# A nanobody against a Rhizobacter Hpt domain

The target was an Hpt domain-containing protein from an unclassified Rhizobacter, possibly just one domain of it. The site was a largely helical surface, with leucines and a phenylalanine set among charged side chains.

Target sequence: MNFPKVTFDTRRALADFDGDADSIAKVLLAFLEDLDTGRTALEDAPARGRAAYAAVLHELANSLESIWCFDAGRRVREIERSCHGGEVLDTVLVQHEVTQLLEAAADGAREWLRQRFS

Starting nanobody, 125 residues: QVQLQESGGGLVQPGGSLRLSCAASGLISDNAIMGWFRQAPGKEREFVAMIYWGRKYTDYADSVKGRFTISRDNGKNTVYLQMDSLKPEDTAVYYCAANELGNNFDSEGEPNLSWGQGTQVTVSS

This is the structural model for those sequences.
Amino acid sequence: MNFPKVTFDTRRALADFDGDADSIAKVLLAFLEDLDTGRTALEDAPARGRAAYAAVLHELANSLESIWCFDAGRRVREIERSCHGGEVLDTVLVQHEVTQLLEAAADGAREWLRQRFS
Amino acid sequence: QVQLQESGGGLVQPGGSLRLSCAASGLISDNAIMGWFRQAPGKEREFVAMIYWGRKYTDYADSVKGRFTISRDNGKNTVYLQMDSLKPEDTAVYYCAANELGNNFDSEGEPNLSWGQGTQVTVSS
């Protein structure tokens, strides 16, 4: 590896579900199953205007937090807030960063799921 | 613990194919993980492939991606490993394994895998 920039908060995930690894796995699987939809939404959102873009960023931040990737979720939420505040966004740079955060989170989820079979 | 029985191993030439089966007794959880490991002589046992029983999610070791496919039977407690484009490096005893998350974990919350007896796969000219 890999230089991970997105961390899956394993301790928090276990605490939230009282050690129920099955429930954690279900959450991670749901995120991975929806990943293509989220990537497509992110890709299309800038062309649909600032409000639509902010809405997609909002949902992506929620998705990242739902899998305990809090640093990544916080970062996407900061970008969402900039969008609401009317700040000028470098769309190319933002798209790249948010995509990298999603891919790193997905990699972490896949690693967790494989480690349950070891 | 669930009991696992492998079948389908054998001798095959390089480039050939084999299909392994693993029948599980008493496995009914949609949250179960089933899959395959292999162990070559003198080497550590290594992960090959896994499937979440109630889901489409699968994962593979890099060394077998694109050549091996894991699947399950609708209506039976059976998983399959289709092995195509076999290489001499694939020669090993293949073990079926299962992790019934929520039913078979130790006091530390670690997975406790059930294992089959193994089936020999030999890829040789």
């Amino acid at each position: 590896m890999n230089f991970p920039k997105v961390t899956f908060d394993t301790r928090r995930a276990l605490a939230d579900f009282d050690g129920d690894a099955d429930s954690i796995a279900k959450v991670l699987l749901a995120f991975l199953e929806d990943l293509d939809t989220g990537r497509t939404a992110l890709e299309d959102a800038p062309a649909r205007g600032r409000a639509a873009y902010a809405a997609v960023l909002h949902e992506l931040a929620n998705s990242l937090e739902s899998i305990w990737c809090f640093d990544a979720g916080r970062r996407v939420r900061e970008i969402e807030r900039s969008c609401h505040g009317g700040e000028v966004l470098d769309t190319v740079l933002v798209q790249h960063e948010v995509t990298q955060l999603l891919e790193a989170a997905a990699d972490g989820a896949r690693e967790w799921l494989r480690q349950r079979f070891s | 613990q669930v009991q696992l029985q492998e079948s389908g191993g054998g001798l095959v030439q390089p480039g050939g194919s084999l299909r392994l089966s693993c029948a599980a007794s008493g496995l009914i959880s949609d949250n179960a993980i089933m899959g395959w490991f292999r162990q070559a002589p003198g080497k550590e046992r290594e992960f090959v492939a896994m499937i979440y029983w109630g889901r489409k999610y699968t994962d593979y070791a890099d060394s077998v991606k694109g050549r091996f496919t894991i699947s399950r039977d609708n209506g039976k407690n059976t998983v399959y490993l289709q092995m195509d484009s076999l290489k001499p490096e694939d020669t090993a005893v293949y073990y079926c394994a299962a992790n019934e998350l929520g039913n078979n974990f130790d006091s530390e919350g670690e997975p406790n895998l059930s294992w089959g007896q193994g089936t020999q796969v030999t890829v040789s000219s």

Numbering runs sequentially along each chain, with no antibody scheme. All structures and changes in binding were computed, and none was confirmed by measurement. Each mutant was compared with its parent, the best design up to that point.

## The hydrophobic patch and CDR3

The first mutant changed tyrosine 57 to glutamate in CDR2, and alanine 98 to valine and leucine 113 to threonine in CDR3. Predicted binding was far down on the parent, with no reliable pose. Tyr57 had lain against the target's Leu29, Leu32 and Leu113, and the binder's own Leu113 against target Phe117. Polar side chains probably suited these greasy surfaces poorly, though no replacement was tested alone.

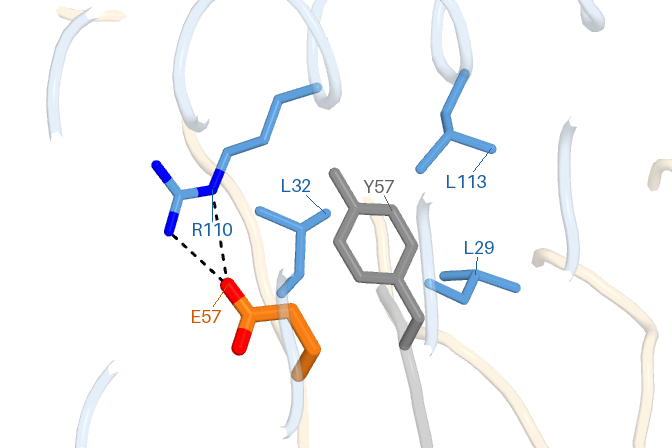
Tyrosine 57 to glutamate near target Leu29, Leu32, Arg110 and Leu113, with the old side chain gray, the new one orange and target residues blue. The close-ups each come from a single predicted structure, whose polar contacts are dashed; the text counts only contacts that most of the models share.

With isoleucine 33 to threonine in CDR1 and alanine 98 to isoleucine, predicted affinity fell. Ile33 had packed against target Arg116 and Phe117, whereas the smaller, more polar threonine reached only Phe117. Position 98 still just grazed that ring, so its extra bulk bought no packing.

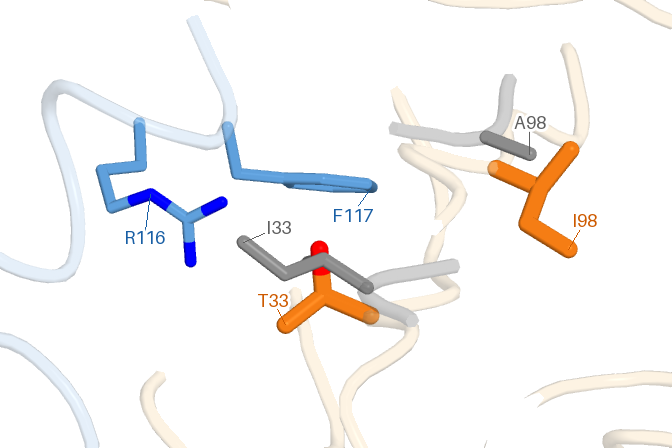
Isoleucine 33 to threonine and alanine 98 to isoleucine, with target Arg116 and Phe117.

Carrying methionine 34 to serine, leucine 101 to isoleucine and glycine 109 to leucine, the modelled complex appeared far less stable. No dependable pose emerged. Met34 and Leu101 had only brushed the target, but Gly109 had made a backbone hydrogen bond to its Arg116. Leucine may have distorted that loop, or losing the normally buried Met34 may have unsettled the fold.

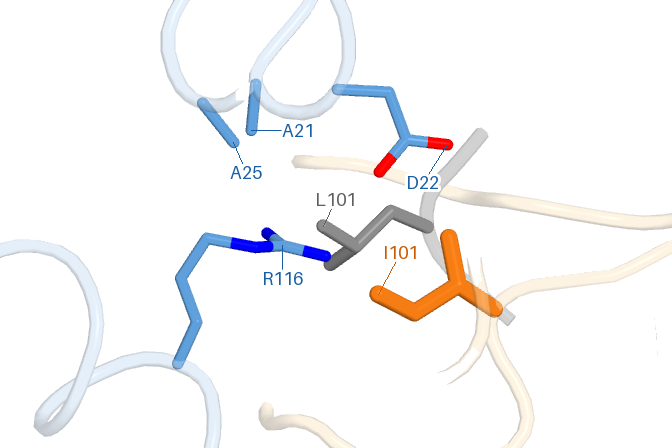
Leucine 101 to isoleucine, with target Ala21, Asp22, Ala25 and Arg116.

Glutamate 108 to glycine, alone in CDR3, held the predicted advantage over the parent and was carried forward. Neither residue touched the target steadily, so contacts did not explain the gain. Removing a charge or freeing the backbone may have helped the loop settle.

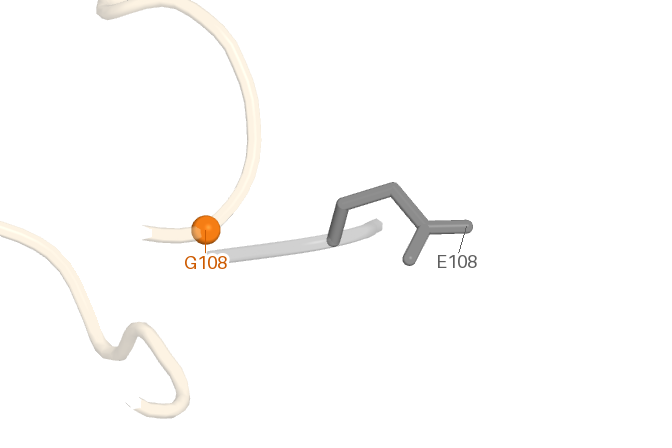
Glutamate 108 to glycine, with the old binder laid onto the new pose and no target residue close enough to draw.

## CDR2 and the surface around target Glu33

With arginine 55 to glycine, lysine 56 to serine and asparagine 104 to glycine, the complex was predicted to strengthen, and this mutant became the parent. Position 55 gave up its salt bridge to target Glu33 and its packing on Leu29. In exchange, Ser56 hydrogen-bonded to Glu33, with backbone participation, where lysine had made no steady contact. Gly104 stayed peripheral.

The pose shifted, bringing binder Ile33 onto target Leu29 and Leu113, and Tyr52 onto Glu33, while some packing on Arg116 and Phe117 was lost. Shorter side chains plausibly let CDR2 sit closer, but the credit belonged to the set.

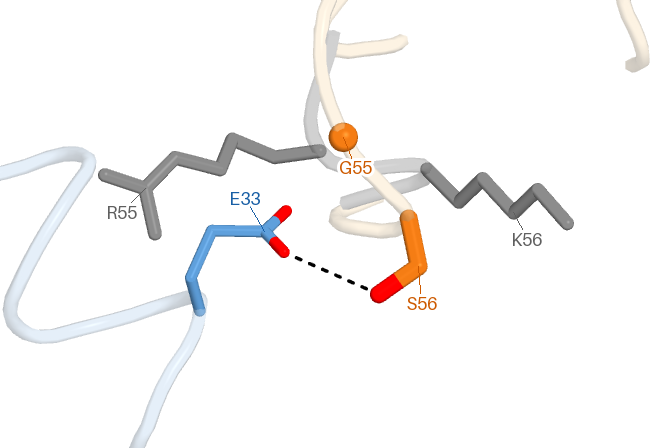
Arginine 55 to glycine and lysine 56 to serine beside target Glu33, with the old binder laid onto the new pose.

After tyrosine 52 to leucine, serine 56 to glutamate and leucine 113 to tyrosine, predicted binding suffered badly. Without a trustworthy pose, the cause was uncertain. Glutamate would have put a like charge beside target Glu33, leucine removed the ring lying on Leu29 and Glu33, and tyrosine might have crowded Phe117.

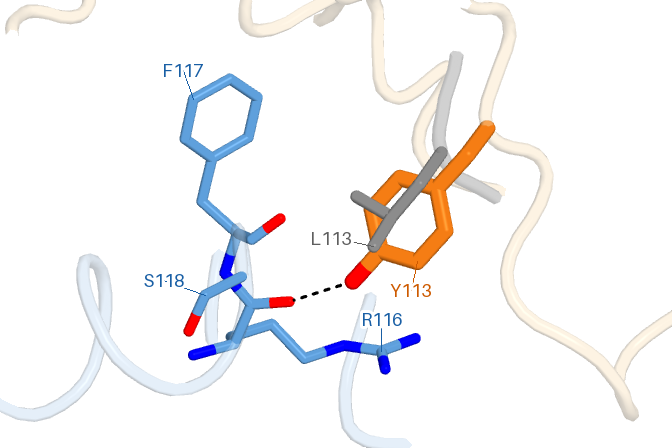
Leucine 113 to tyrosine, with target Arg116, Phe117 and Ser118.

Tyrosine 52 to phenylalanine, glycine 55 to serine and serine 107 to asparagine sent computed binding far down. Lacking the hydroxyl, Phe52 kept target Leu29 but traded Glu33 for Leu113, while Ser55 and Asn107 made only glancing contacts. The pose moved, and binder Ile33 left the target's leucines for Arg116, undoing part of the earlier rearrangement.

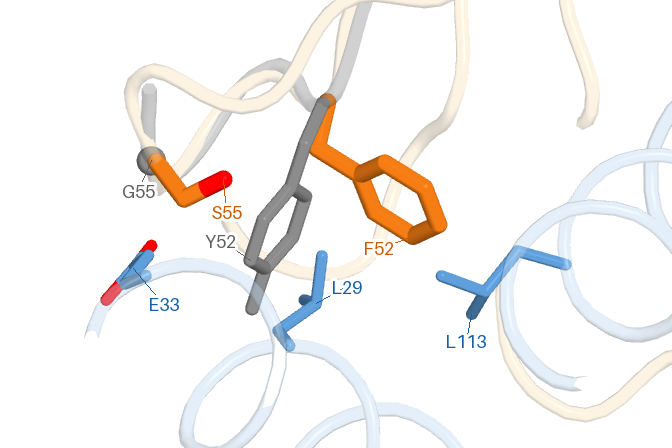
Tyrosine 52 to phenylalanine and glycine 55 to serine near target Leu29, Glu33 and Leu113, with the old binder laid onto the new pose.

For isoleucine 33 to phenylalanine, serine 56 to alanine and leucine 101 to phenylalanine, expected affinity fell steeply. Phe33 reached the same partners as isoleucine, but Ala56 lost the hydrogen bonding to target Glu33. Phe101 kept target Asp22 and Ala25 while losing Lys26. The pose shifted, and added packing on Phe117 apparently did not compensate.

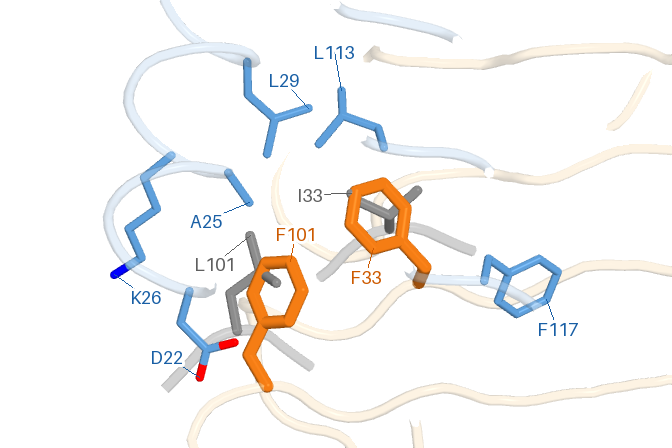
Isoleucine 33 and leucine 101 to phenylalanine, with target Asp22, Ala25, Lys26, Leu29, Leu113 and Phe117.

With serine 56 to isoleucine, serine 107 to histidine and proline 111 to glutamate, the complex appeared much less stable in the prediction. No pose was convincing. Isoleucine had no hydroxyl to offer target Glu33, and glutamate removed a rigid ring that had rested on Arg116. Either could have mattered.

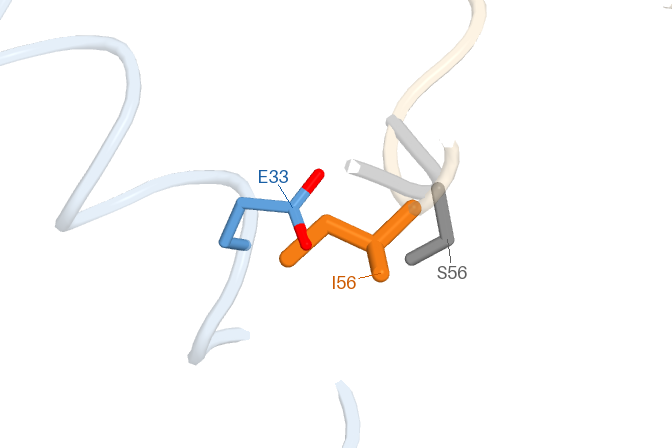
Serine 56 to isoleucine near target Glu33, with the mutant laid onto the earlier design's pose.

## Around target Arg110 to Phe117

Glycine 55 to phenylalanine with leucine 113 to phenylalanine left a large predicted advantage to the parent. Phe55 found packing on target Lys26 and Leu29, and Phe113 still met Phe117. However, the pose shifted, pulling binder Ile33 off the target's leucines and Tyr52 off Glu33. The rings seemed to gain local contact at the expense of overall fit.

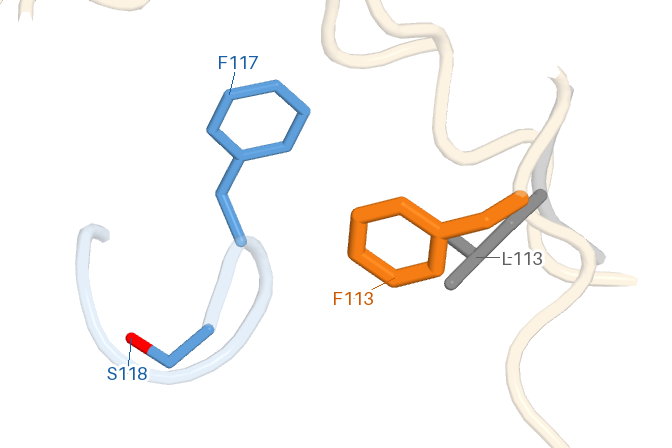
Leucine 113 to phenylalanine near target Phe117 and Ser118, with the old binder laid onto the new pose.

With aspartate 59 to tryptophan, glycine 102 to leucine and glycine 109 to aspartate, the modelled complex held about as well as before, and the parent stayed. Trp59 exchanged salt bridges to target Arg110 and Arg114 for packing on Arg110 and Leu113. The glycines' backbone hydrogen bonds to target Asp22, Lys26 and Arg116 disappeared. New hydrogen bonds from binder Tyr57 to Arg110 and Asn99 to the Arg116 backbone may have helped balance the losses.

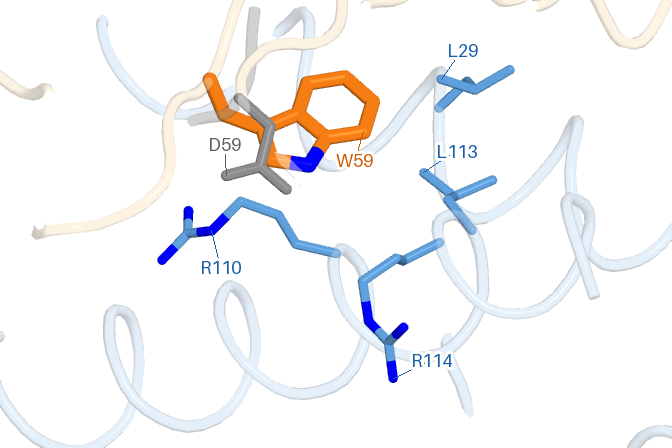
Aspartate 59 to tryptophan, with target Leu29, Arg110, Leu113 and Arg114.

Glycine 104 to asparagine, glutamate 110 to arginine and leucine 113 to isoleucine left predicted binding essentially unaffected, and were not kept. Isoleucine preserved the packing on target Phe117, a conservative exchange. Positions 104 and 110 lost only faint contacts, which may explain why even a charge reversal was tolerated.

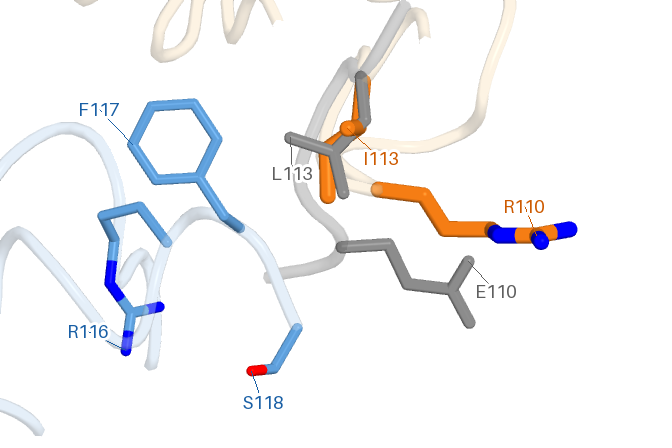
Leucine 113 to isoleucine and glutamate 110 to arginine, with target Arg116, Phe117 and Ser118.

## The loops and their margins

Serine 56 to lysine, asparagine 103 to serine and serine 107 to phenylalanine took predicted binding far below the parent's. Lys56 kept the backbone hydrogen bond to target Glu33 but lost the serine's additional bonding, and formed no salt bridge despite its charge. Neither Ser103 nor Phe107 engaged the target steadily.

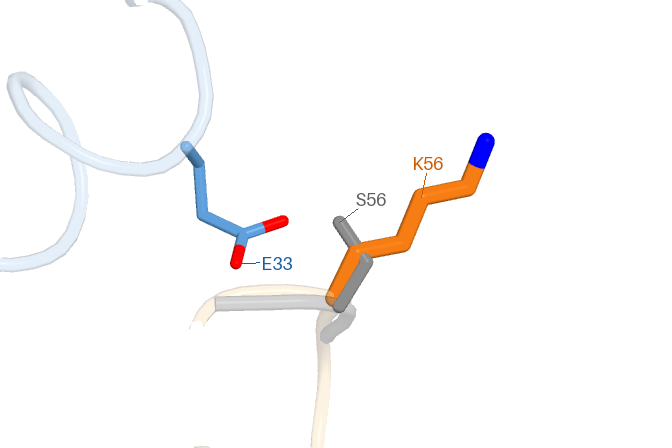
Serine 56 to lysine, with target Glu33.

For aspartate 30 to serine, alone in CDR1, computed affinity dropped sharply. Neither side chain contacted the target steadily. Binder Ile33 lost target Leu113 while framework packing increased, which hardly accounted for so large a drop. Asp30 may have helped shape its loop.

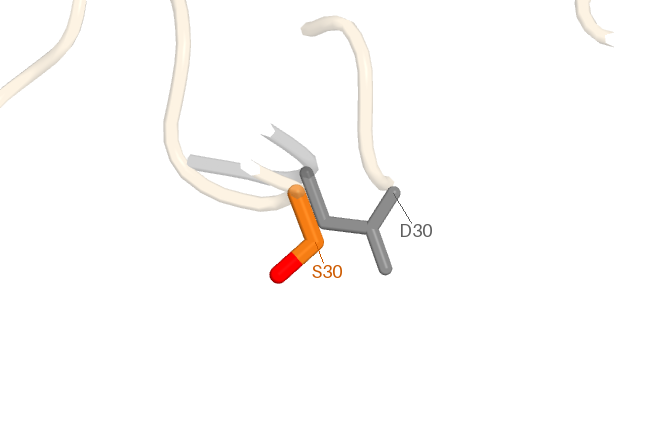
Aspartate 30 to serine, with no target residue close enough to draw.

Carrying asparagine 103 to glycine and leucine 113 to valine, the complex was predicted to be more stable, and both replacements were kept. Gly103 remained off the target, and Val113 still packed on Phe117. Binder Met50 regained Phe117, Leu101 reached Arg116, and Asn99 bonded to the Arg116 backbone, though some packing on the target's leucines was lost. A smaller side chain and a freer loop may have eased the fit, but their effects were not separated.

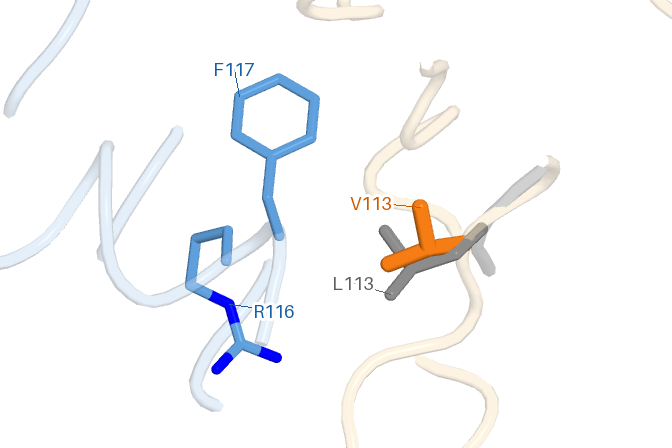
Leucine 113 to valine, with target Arg116 and Phe117.

Tyrosine 52 to methionine gave the predicted advantage to the parent. Methionine kept target Leu29 but lost Glu33, and the backbone hydrogen bond from binder Gly102 to Asp22 also went, although Tyr57 gained packing on the leucines. This single replacement suggested that hydrophobicity alone did not reproduce the tyrosine's fit.

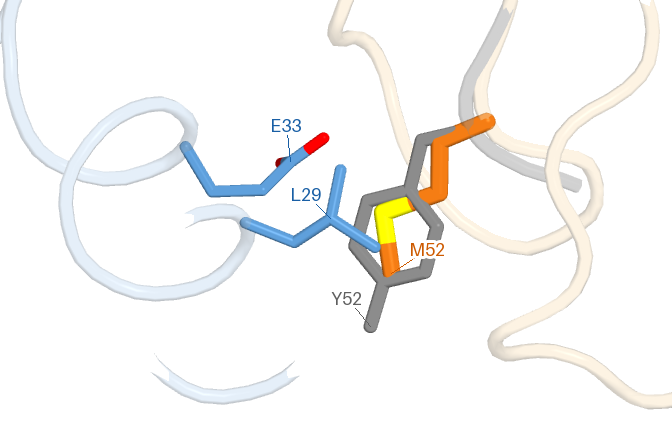
Tyrosine 52 to methionine, with target Leu29 and Glu33.

## The whole interface

The best design carried glycines at 55, 103, 104 and 108, serine at 56 and valine at 113. It was predicted to bind far better than the start, with a confidently modelled interface.

Final sequence: QVQLQESGGGLVQPGGSLRLSCAASGLISDNAIMGWFRQAPGKEREFVAMIYWGGSYTDYADSVKGRFTISRDNGKNTVYLQMDSLKPEDTAVYYCAANELGGGFDSGGEPNVSWGQGTQVTVSS

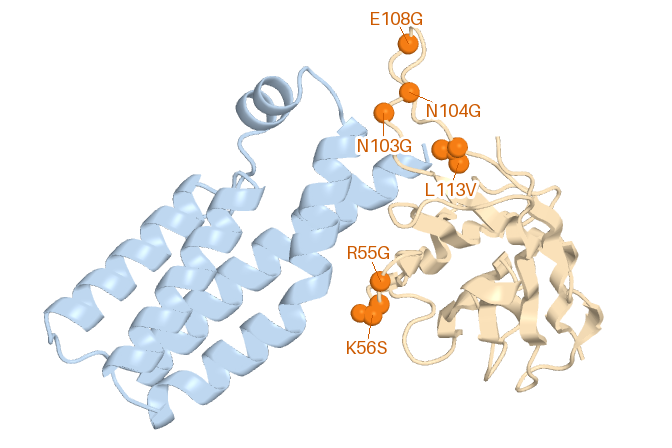
The final complex, with the target pale blue, the binder pale orange and side chains that differ from the start as orange spheres.

The predictions favored hydrophobic cover for target Phe117, supplied by binder Ile33, Phe37, Met50, Ala97 and a compact aliphatic residue at 113. Around target Leu29, Leu32 and Glu33, they favored tyrosines at 52 and 57, glycine at 55 and a small hydrogen-bonding serine at 56. Binder Asp59 paired with target Arg114, though it appeared replaceable. In CDR3, Leu101 and Gly102 held the helix bearing target Asp22, Asn99 and Pro111 held Arg116, and glycines suited the loop's margins.

The predictions argued against replacing Tyr52 or Asp30. More tentatively, since these came with other replacements, they disfavored losing Ser56, enlarging Gly55, making 33 or 57 more polar, and placing an aromatic or polar side chain at binder position 113.